# Editing a minibinder against an HPt domain-containing protein

The target is an HPt domain-containing protein from an unclassified Fibrobacter.

Target sequence: MTLQELYAKINGNYAEAQNRLMKESFIEKFALMYLKDDSFVSLQNAISAGSIPDCFRAAHTLKGVAANLAFTELQQAASELTEQLRPQTAPADAAMVEVLKVAHEKVVAALNEYNASK

Starting minibinder: SINLADFSGYSPLFAVMAAEMVDDYLGDEASEEKKQRVVRVLLERQDADPNFVVDKDSIQEAADEV

Predicted starting complex, target first:
């Protein structure tokens, strides 16, 4: 599996990743580091703890990670949740969290497949 | 090399990405201290605005400020 095929599987923006991350070795390294990123687990923990501020911080970080890696679907899902949480007046919306979880799992599955194929 | 211990309050992914991209972009001519200051600016901007991205343009802007 190539990096271009990886980005196609997750409906990411490979051209943007190429322009932003400068070289293929960086794209590969930083995309694979997403497997170790704690932002989604932090969001789940914050939801369980009932902490709206911690939910916002986790969603905010996850949006930034997805934006920098050009993981477009993950970025959009994290962005919607970030904006829902920004006023700090309501807990994380369950439907938005589910959309984000699906996007996250899609990225993780594709990265694991890429890692197994190289 | 850039010391990541000063950036433990940020996402490890952002810290590594910023450090490695800054090191590559600025090259051997930039001092470790300059690279460290540039990385700090990038991480502070990213933390403030999730739409902010680390790329050649944002690295150059930060380098011009430090």
């Amino acid at each position: 599996m190539t990096l271009q095929e990886l980005y196609a599987k997750i409906n990411g923006n490979y051209a943007e990743a190429q322009n932003r991350l400068m070289k293929e070795s960086f794209i590969e390294k930083f995309a694979l580091m997403y497997l170790k990123d704690d932002s989604f687990v932090s969001l789940q923990n914050a939801i369980s703890a009932g902490s709206i501020p911690d939910c916002f911080r986790a969603a905010h970080t996850l949006k930034g990670v997805a934006a920098n890696l050009a993981f477009t679907e993950l970025q959009q899902a994290a962005s919607e949740l970030t904006e829902q949480l920004r006023p700090q007046t309501a807990p994380a919306d369950a439907a938005m969290v589910e959309v984000l979880k699906v996007a996250h799992e899609k990225v993780v599955a594709a990265l694991n497949e890429y890692n197994a194929s190289k | 090399s850039i010391n990541l211990a000063d950036f433990s309050g940020y996402s490890p992914l952002f810290a590594v990405m910023a450090a490695e991209m800054v090191d590559d972009y600025l090259g051997d001519e930039a001092s470790e201290e300059k690279k460290q200051r540039v990385v700090r600016v990038l991480l502070e901007r990213q933390d403030a605005d999730p739409n902010f991205v680390v790329d050649k343009d944002s690295i150059q802007e930060a380098a011009d400020e430090v």

All structures and outcomes here are computed, not measured, with each effect judged by comparing predicted interfaces.

## 1. E20L and M21P

What happens when the binder's first helix takes E20L and M21P? The candidate underperforms the starting design in silico by a wide margin, and no reliable bound arrangement emerges. Originally, binder E20 forms a salt bridge with target K29, while binder M21 nestles against target L21, M22, F26 and F30. Proline probably both disrupts the helix and strips away that packing.

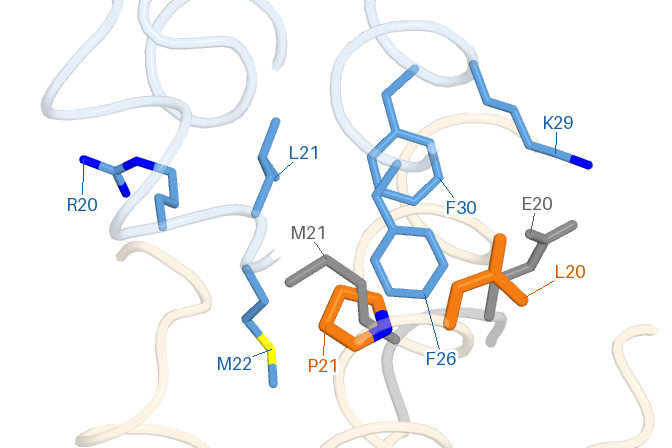
Binder edits M21P and E20L near target L21, M22, F26, K29 and F30, with old side chains gray, new ones orange and target residues blue. Each close-up shows one of several predicted models, with close polar atoms joined by dashes; some don't hold up in repeat predictions, and the text doesn't count them.

## 2. F14L, V53A, D55E and K56D

How about F14L in the first helix, V53A and D55E in the loop before the third helix, and K56D within that helix? The set is predicted to be very harmful. Leucine keeps the phenylalanine's contacts with target G64, V65 and N68, but the other new residues only graze the target. Loop hydrogen bonds to target K63 and N68 vanish, suggesting a loosened loop.

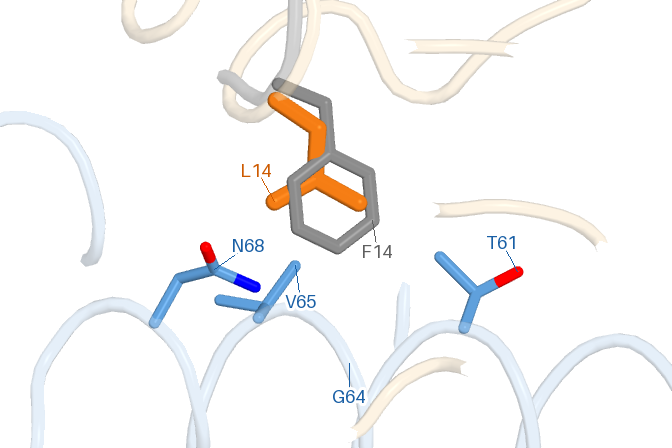
Binder edit F14L beside target T61, G64, V65 and N68.

## 3. S11V and V53K

Can the binder's loops accommodate S11V and V53K? This candidate outperforms the starting design in silico and becomes the running best. Valine, like the serine before it, only brushes the target. Lysine adds a salt bridge to target E16, despite the like charge of target R20 nearby. Binder L13 also gains target F30, V65 and L69, so either charge pairing or hydrophobic packing could be responsible.

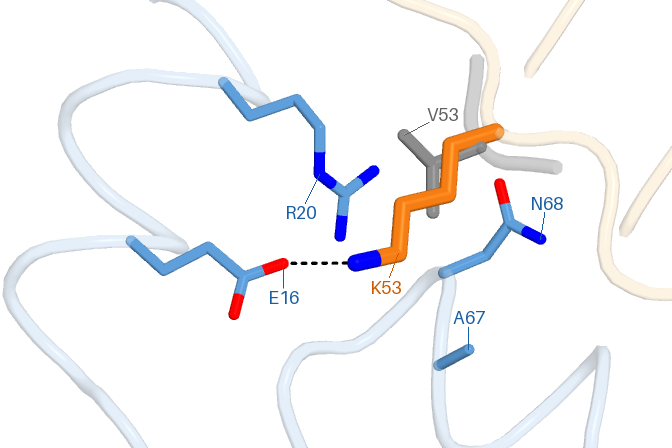
Binder edit V53K with target E16, R20, A67 and N68.

## 4. L13Y and F52R

What follows from L13Y in the first helix and F52R in the loop? Together they are predicted to be strongly harmful. Tyrosine trades the leucine's packing against target F30 for a hydrogen bond to its backbone. Arginine makes no lasting contact, and the backbone hydrogen bond from binder position 52 to target N68 disappears. The new bond apparently cannot offset the losses.

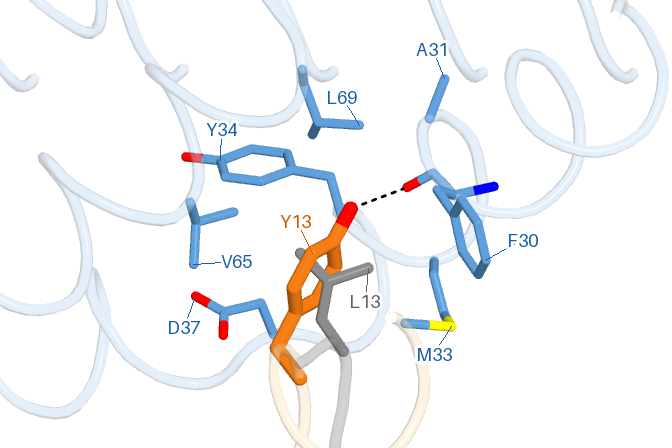
Binder edit L13Y among target F30, M33, Y34, V65 and L69.

## 5. V16E and D49F

Suppose the first helix takes V16E and the loop D49F? The candidate underperforms the running best in silico. Glutamate keeps the valine's contact with target M33 and adds a salt bridge to target K29, while phenylalanine loses the aspartate's faint touch on target H60. These contacts do not readily explain the decline.

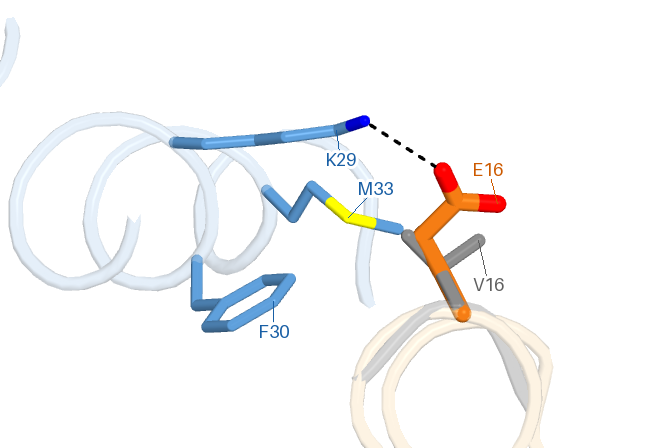
Binder edit V16E near target K29, F30 and M33.

## 6. E20M, F52Y, K53V and A62V

What do E20M, F52Y, K53V and the third-helix edit A62V do together? They are predicted to be harmless, with no clear gain, so the running best stays. The binder gives up its salt bridges to target K29 and E16, but methionine lies against target F26, K29 and F30. Tyrosine preserves the backbone bond to target N68, and binder position 62 has no steady contact either way. Those salt bridges look dispensable.

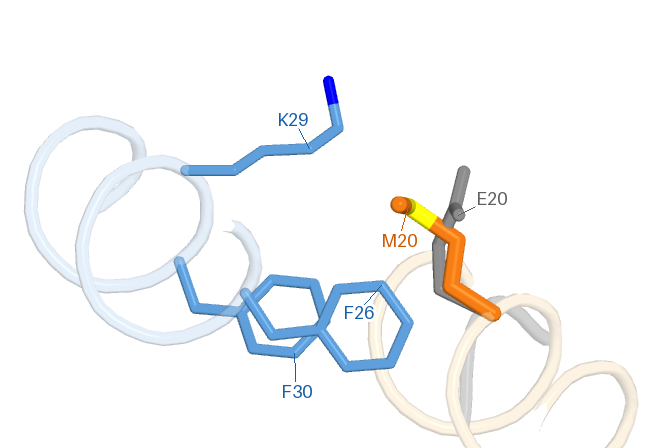
Binder edit E20M against target F26, K29 and F30.

## 7. L13A, M17Y, D24E and D55S

How does the binder fare with L13A, M17Y and D24E in the first helix, plus D55S? It underperforms badly in silico. Alanine hardly reaches the hydrophobic patch that leucine covered. Tyrosine gains target M33 and L69 but loses the methionine's contact with target L21. Glutamate and serine retain their predecessors' partners, yet the loop's backbone bonds to target N68 break. Several causes are plausible.

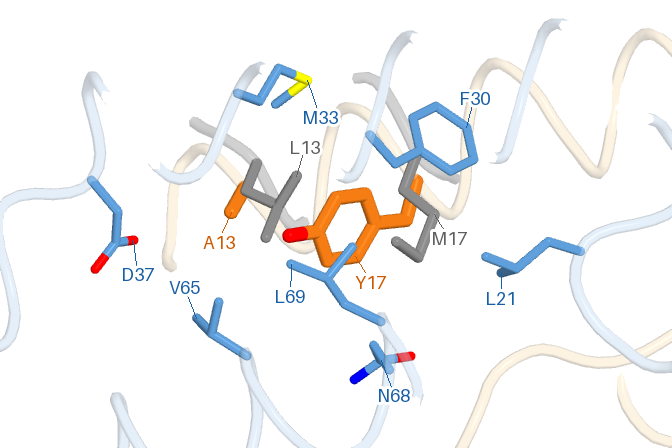
Binder edits M17Y and L13A with target L21, F30, M33, V65, N68 and L69.

## 8. E20F and N51Y

What if aromatic rings arrive through E20F and N51Y? The pair is predicted to be harmless, about level with the running best, which stays. Phenylalanine swaps the salt bridge with target K29 for packing along target F26, K29 and F30. Tyrosine drops the asparagine's hydrogen bond to target H60 and rests on target K63 and A67. Added packing may balance the lost polar contacts.

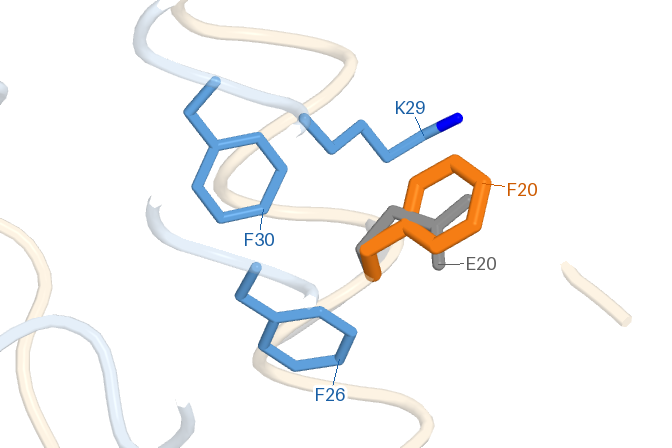
Binder edit E20F beside target F26, K29 and F30.

## 9. V11N and K53V

Where do the loop edits V11N and K53V lead? The candidate outperforms the running best in silico and replaces it. Where valine only skimmed the surface, asparagine donates a hydrogen bond to target D37 and packs against target T61. Valine at binder position 53 gives up the bridge to target E16 but removes a positive charge beside target R20. Since K53V brought no net gain in candidate 6, asparagine is the likelier contributor, though it is not isolated.

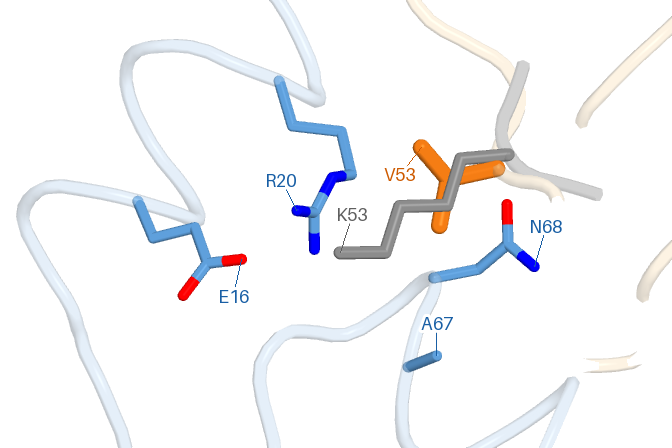
Binder edit K53V with target E16, R20, A67 and N68.

## 10. M17I and E20M

What comes of M17I and E20M, a helical turn apart? The combination is predicted to be harmful. At binder position 17, isoleucine touches target F30 but no longer reaches target N68. At position 20, methionine keeps the packing without the salt bridge. Because E20M was tolerated in candidate 6, suspicion falls on the shorter, branched isoleucine.

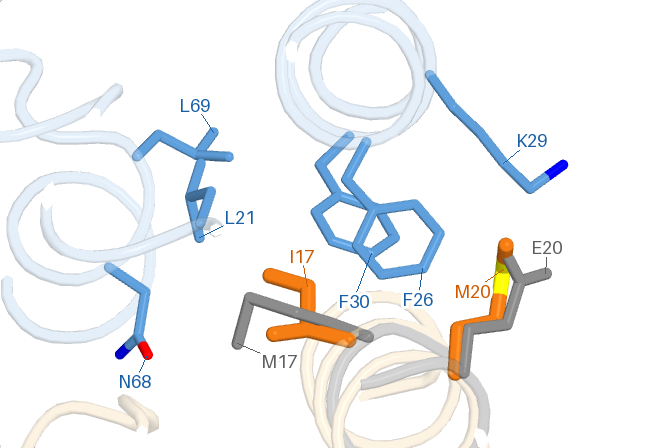
Binder edits E20M and M17I near target F26, K29, F30 and N68.

## 11. M17T and M21L

And if both these first-helix methionines change, through M17T and M21L? In silico, the candidate underperforms by a large margin. Threonine, like isoleucine, keeps target F30 and loses target N68. Leucine retains the methionine's partners, although binder D24 slips off target M22. A long, flexible side chain may fit these sites better than a branched one.

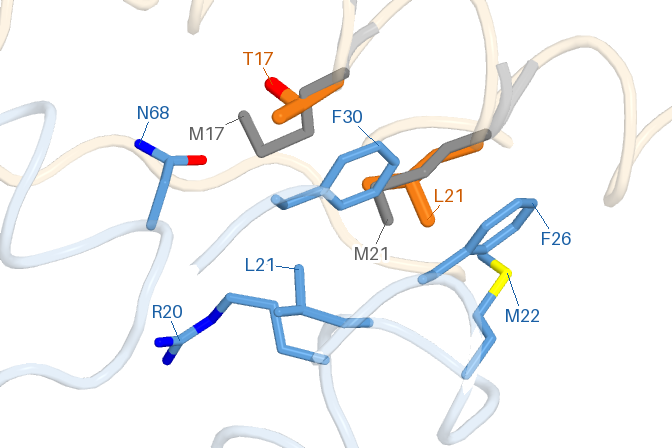
Binder edits M21L and M17T with target L21, M22, F26, F30 and N68.

## 12. F14M, E20M, F52Y and K56P

What is the effect of combining F14M, E20M, F52Y and K56P? The set is predicted to be helpful and gives a new running best. Binder M14 contacts target V65 and N68, where phenylalanine lay on G64 and V65. Binder M20 packs without the salt bridge, and Y52 regains the backbone bond to target N68. Proline keeps the lysine's contact with target M22 and may steady the start of the third helix. No single edit can take the credit.

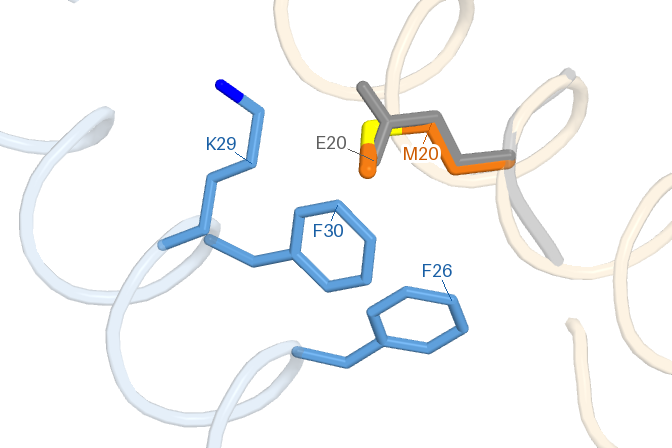
Binder edit E20M against target F26, K29 and F30.

## 13. L13Y, D47P, V53L and D55E

How do L13Y, V53L and D55E fare alongside D47P in the second helix? They are predicted to be severely harmful. Tyrosine again bonds to the backbone of target F30, leucine adds target A67, and glutamate forms a salt bridge with target R20. Proline, like the aspartate, just grazes target H60. Meanwhile, hydrogen bonds to target D37 and K63 disappear, perhaps because the bulkier residues shift the binder.

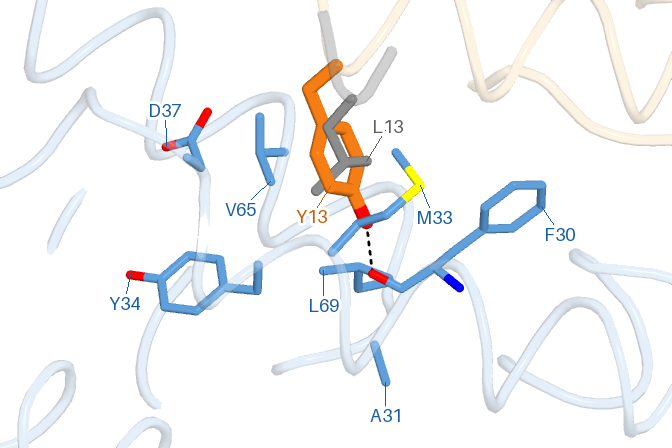
Binder edit L13Y among target F30, M33, Y34, D37, V65 and L69.

## 14. M20F and Q46R

What about M20F in the first helix with Q46R in the second? This candidate underperforms the running best in silico. Phenylalanine keeps the methionine's partners. Arginine presses on target G64, which glutamine only brushed, and the loop loses hydrogen bonds to target K63 and N68. With binder F20 tolerated in candidate 8, arginine seems the likelier problem.

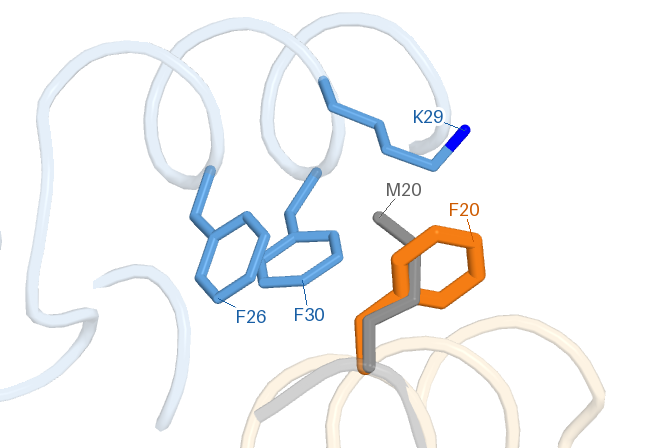
Binder edit M20F beside target F26, K29 and F30.

## 15. L13D and M21E

Can the first helix carry the acidic edits L13D and M21E? The prediction is that they are highly harmful, and no trustworthy complex forms. The leucine had covered target M33, Y34 and L69, and the methionine target L21, M22, F26 and F30. Burying carboxylates against such nonpolar surfaces probably costs too much lost hydration.

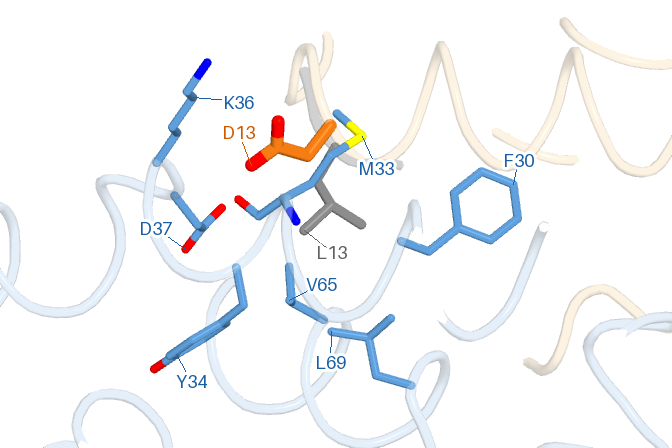
Binder edit L13D, laid onto the earlier design's pose, near target F30, M33, Y34, D37, V65 and L69.

## 16. V16I and M20E

What changes with V16I and M20E in the same helix? Very little: they are predicted to be harmless, and the running best stays. Isoleucine rests on target M33 as valine did, and glutamate restores the salt bridge to target K29. Binder position 20 appears to accept either charged or nonpolar side chains that lie along target F26 and F30.

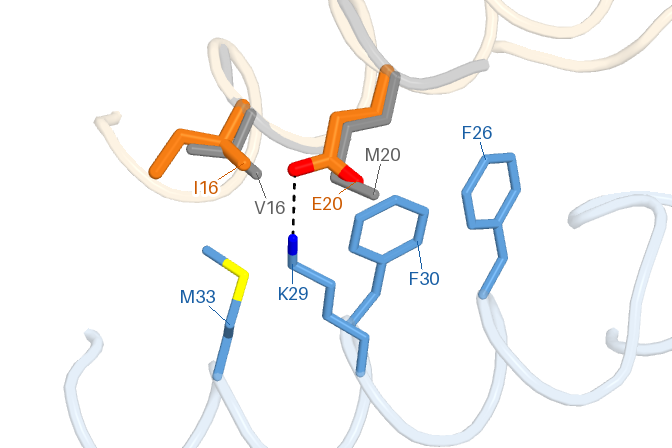
Binder edits M20E and V16I with target F26, K29, F30 and M33.

## 17. D24E and P56K

How about D24E in the first helix and P56K in the third? The candidate performs about the same in silico and is not carried forward. Glutamate preserves the aspartate's salt bridge to target K23, and lysine touches target M22 as proline did. Proline therefore looks inessential to the gain in candidate 12.

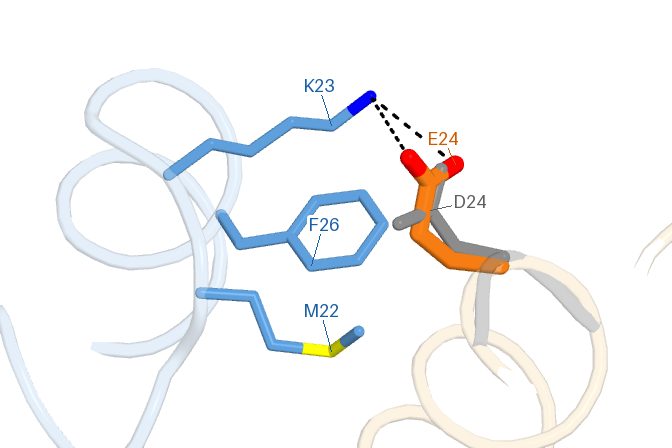
Binder edit D24E next to target M22, K23 and F26.

## 18. D49S and N51L

What do D49S and N51L do in the loop? They are predicted to be very harmful. Serine loses the aspartate's slight contact with target H60, and leucine cannot supply the asparagine's hydrogen bond to target K63. Binder Y52 also loses its bond to target N68. Since N51Y was tolerated and both replacements of binder D49 accompanied declines, that aspartate may help shape the loop.

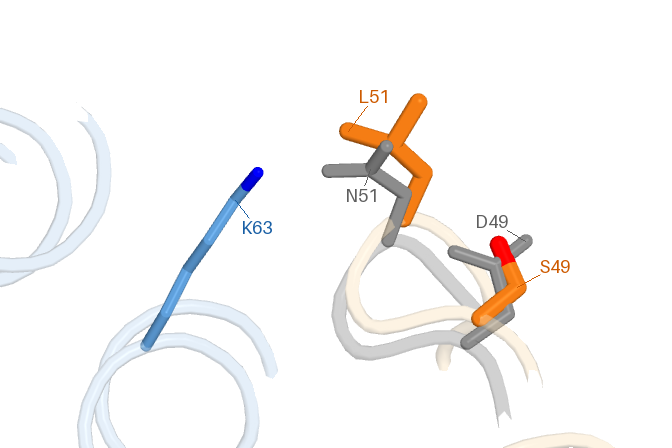
Binder edits N51L and D49S near target K63.

## 19. M21F and D47E

What results from M21F in the first helix and D47E in the second? The candidate underperforms heavily in silico. Both new residues keep their predecessors' partners, while binder L13 moves from target Y34 and L69 toward V65. The rigid ring may displace the helix, but the contacts alone do not explain so large a drop.

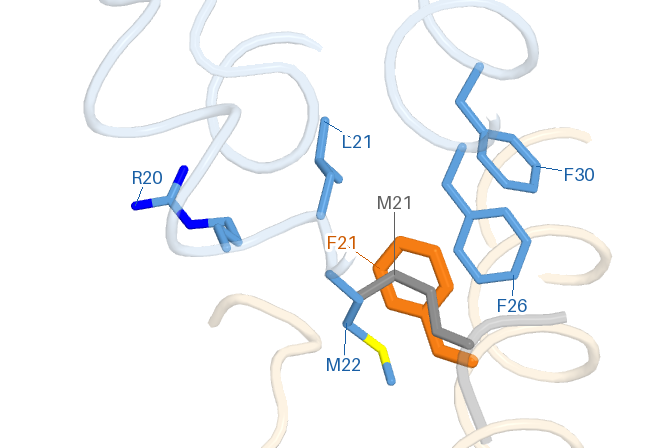
Binder edit M21F among target R20, L21, M22, F26 and F30.

## The design and its target

Candidate 12 is the overall best and far outperforms the starting design in silico, with a confidently predicted interface. Its net edits are S11N, F14M, E20M, F52Y and K56P.

Final sequence: SINLADFSGYNPLMAVMAAMMVDDYLGDEASEEKKQRVVRVLLERQDADPNYVVDPDSIQEAADEV

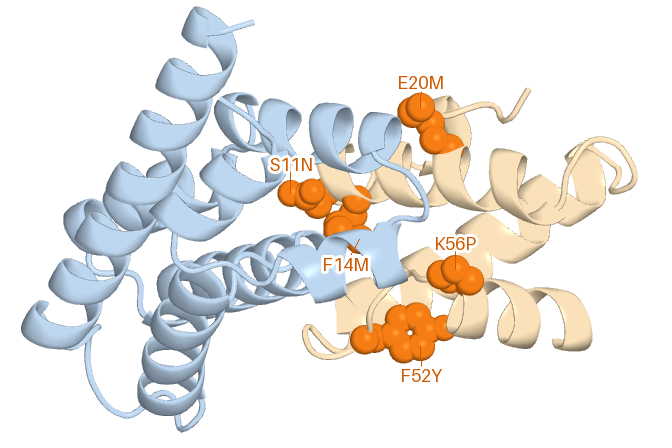
The whole final complex, with the target pale blue, the binder pale orange and side chains that differ from the start as orange spheres.

The predictions favor a helix that lays fitted hydrophobic side chains across the target's surface around F26, F30, M33 and L69. Binder L13, M17 and M21 appear central: every candidate replacing one of them fares worse, although always with other edits present. Binder position 14 suits methionine or phenylalanine, and position 16 a small branched hydrophobic residue. Position 20 is permissive, accepting glutamate, methionine or phenylalanine.

Around that core, the predictions favor asparagine at binder position 11 for target D37, and an acid at position 24 for target K23. They also favor a loop whose backbone bonds to target N68 from positions 52 and 54, with an aromatic residue at 52 and with D49 and D55 retained.

What they disfavor is proline or charge in the hydrophobic core, resizing its side chains, and disturbing that loop. An extra salt bridge does not reliably improve predicted binding, so packing and loop geometry come first.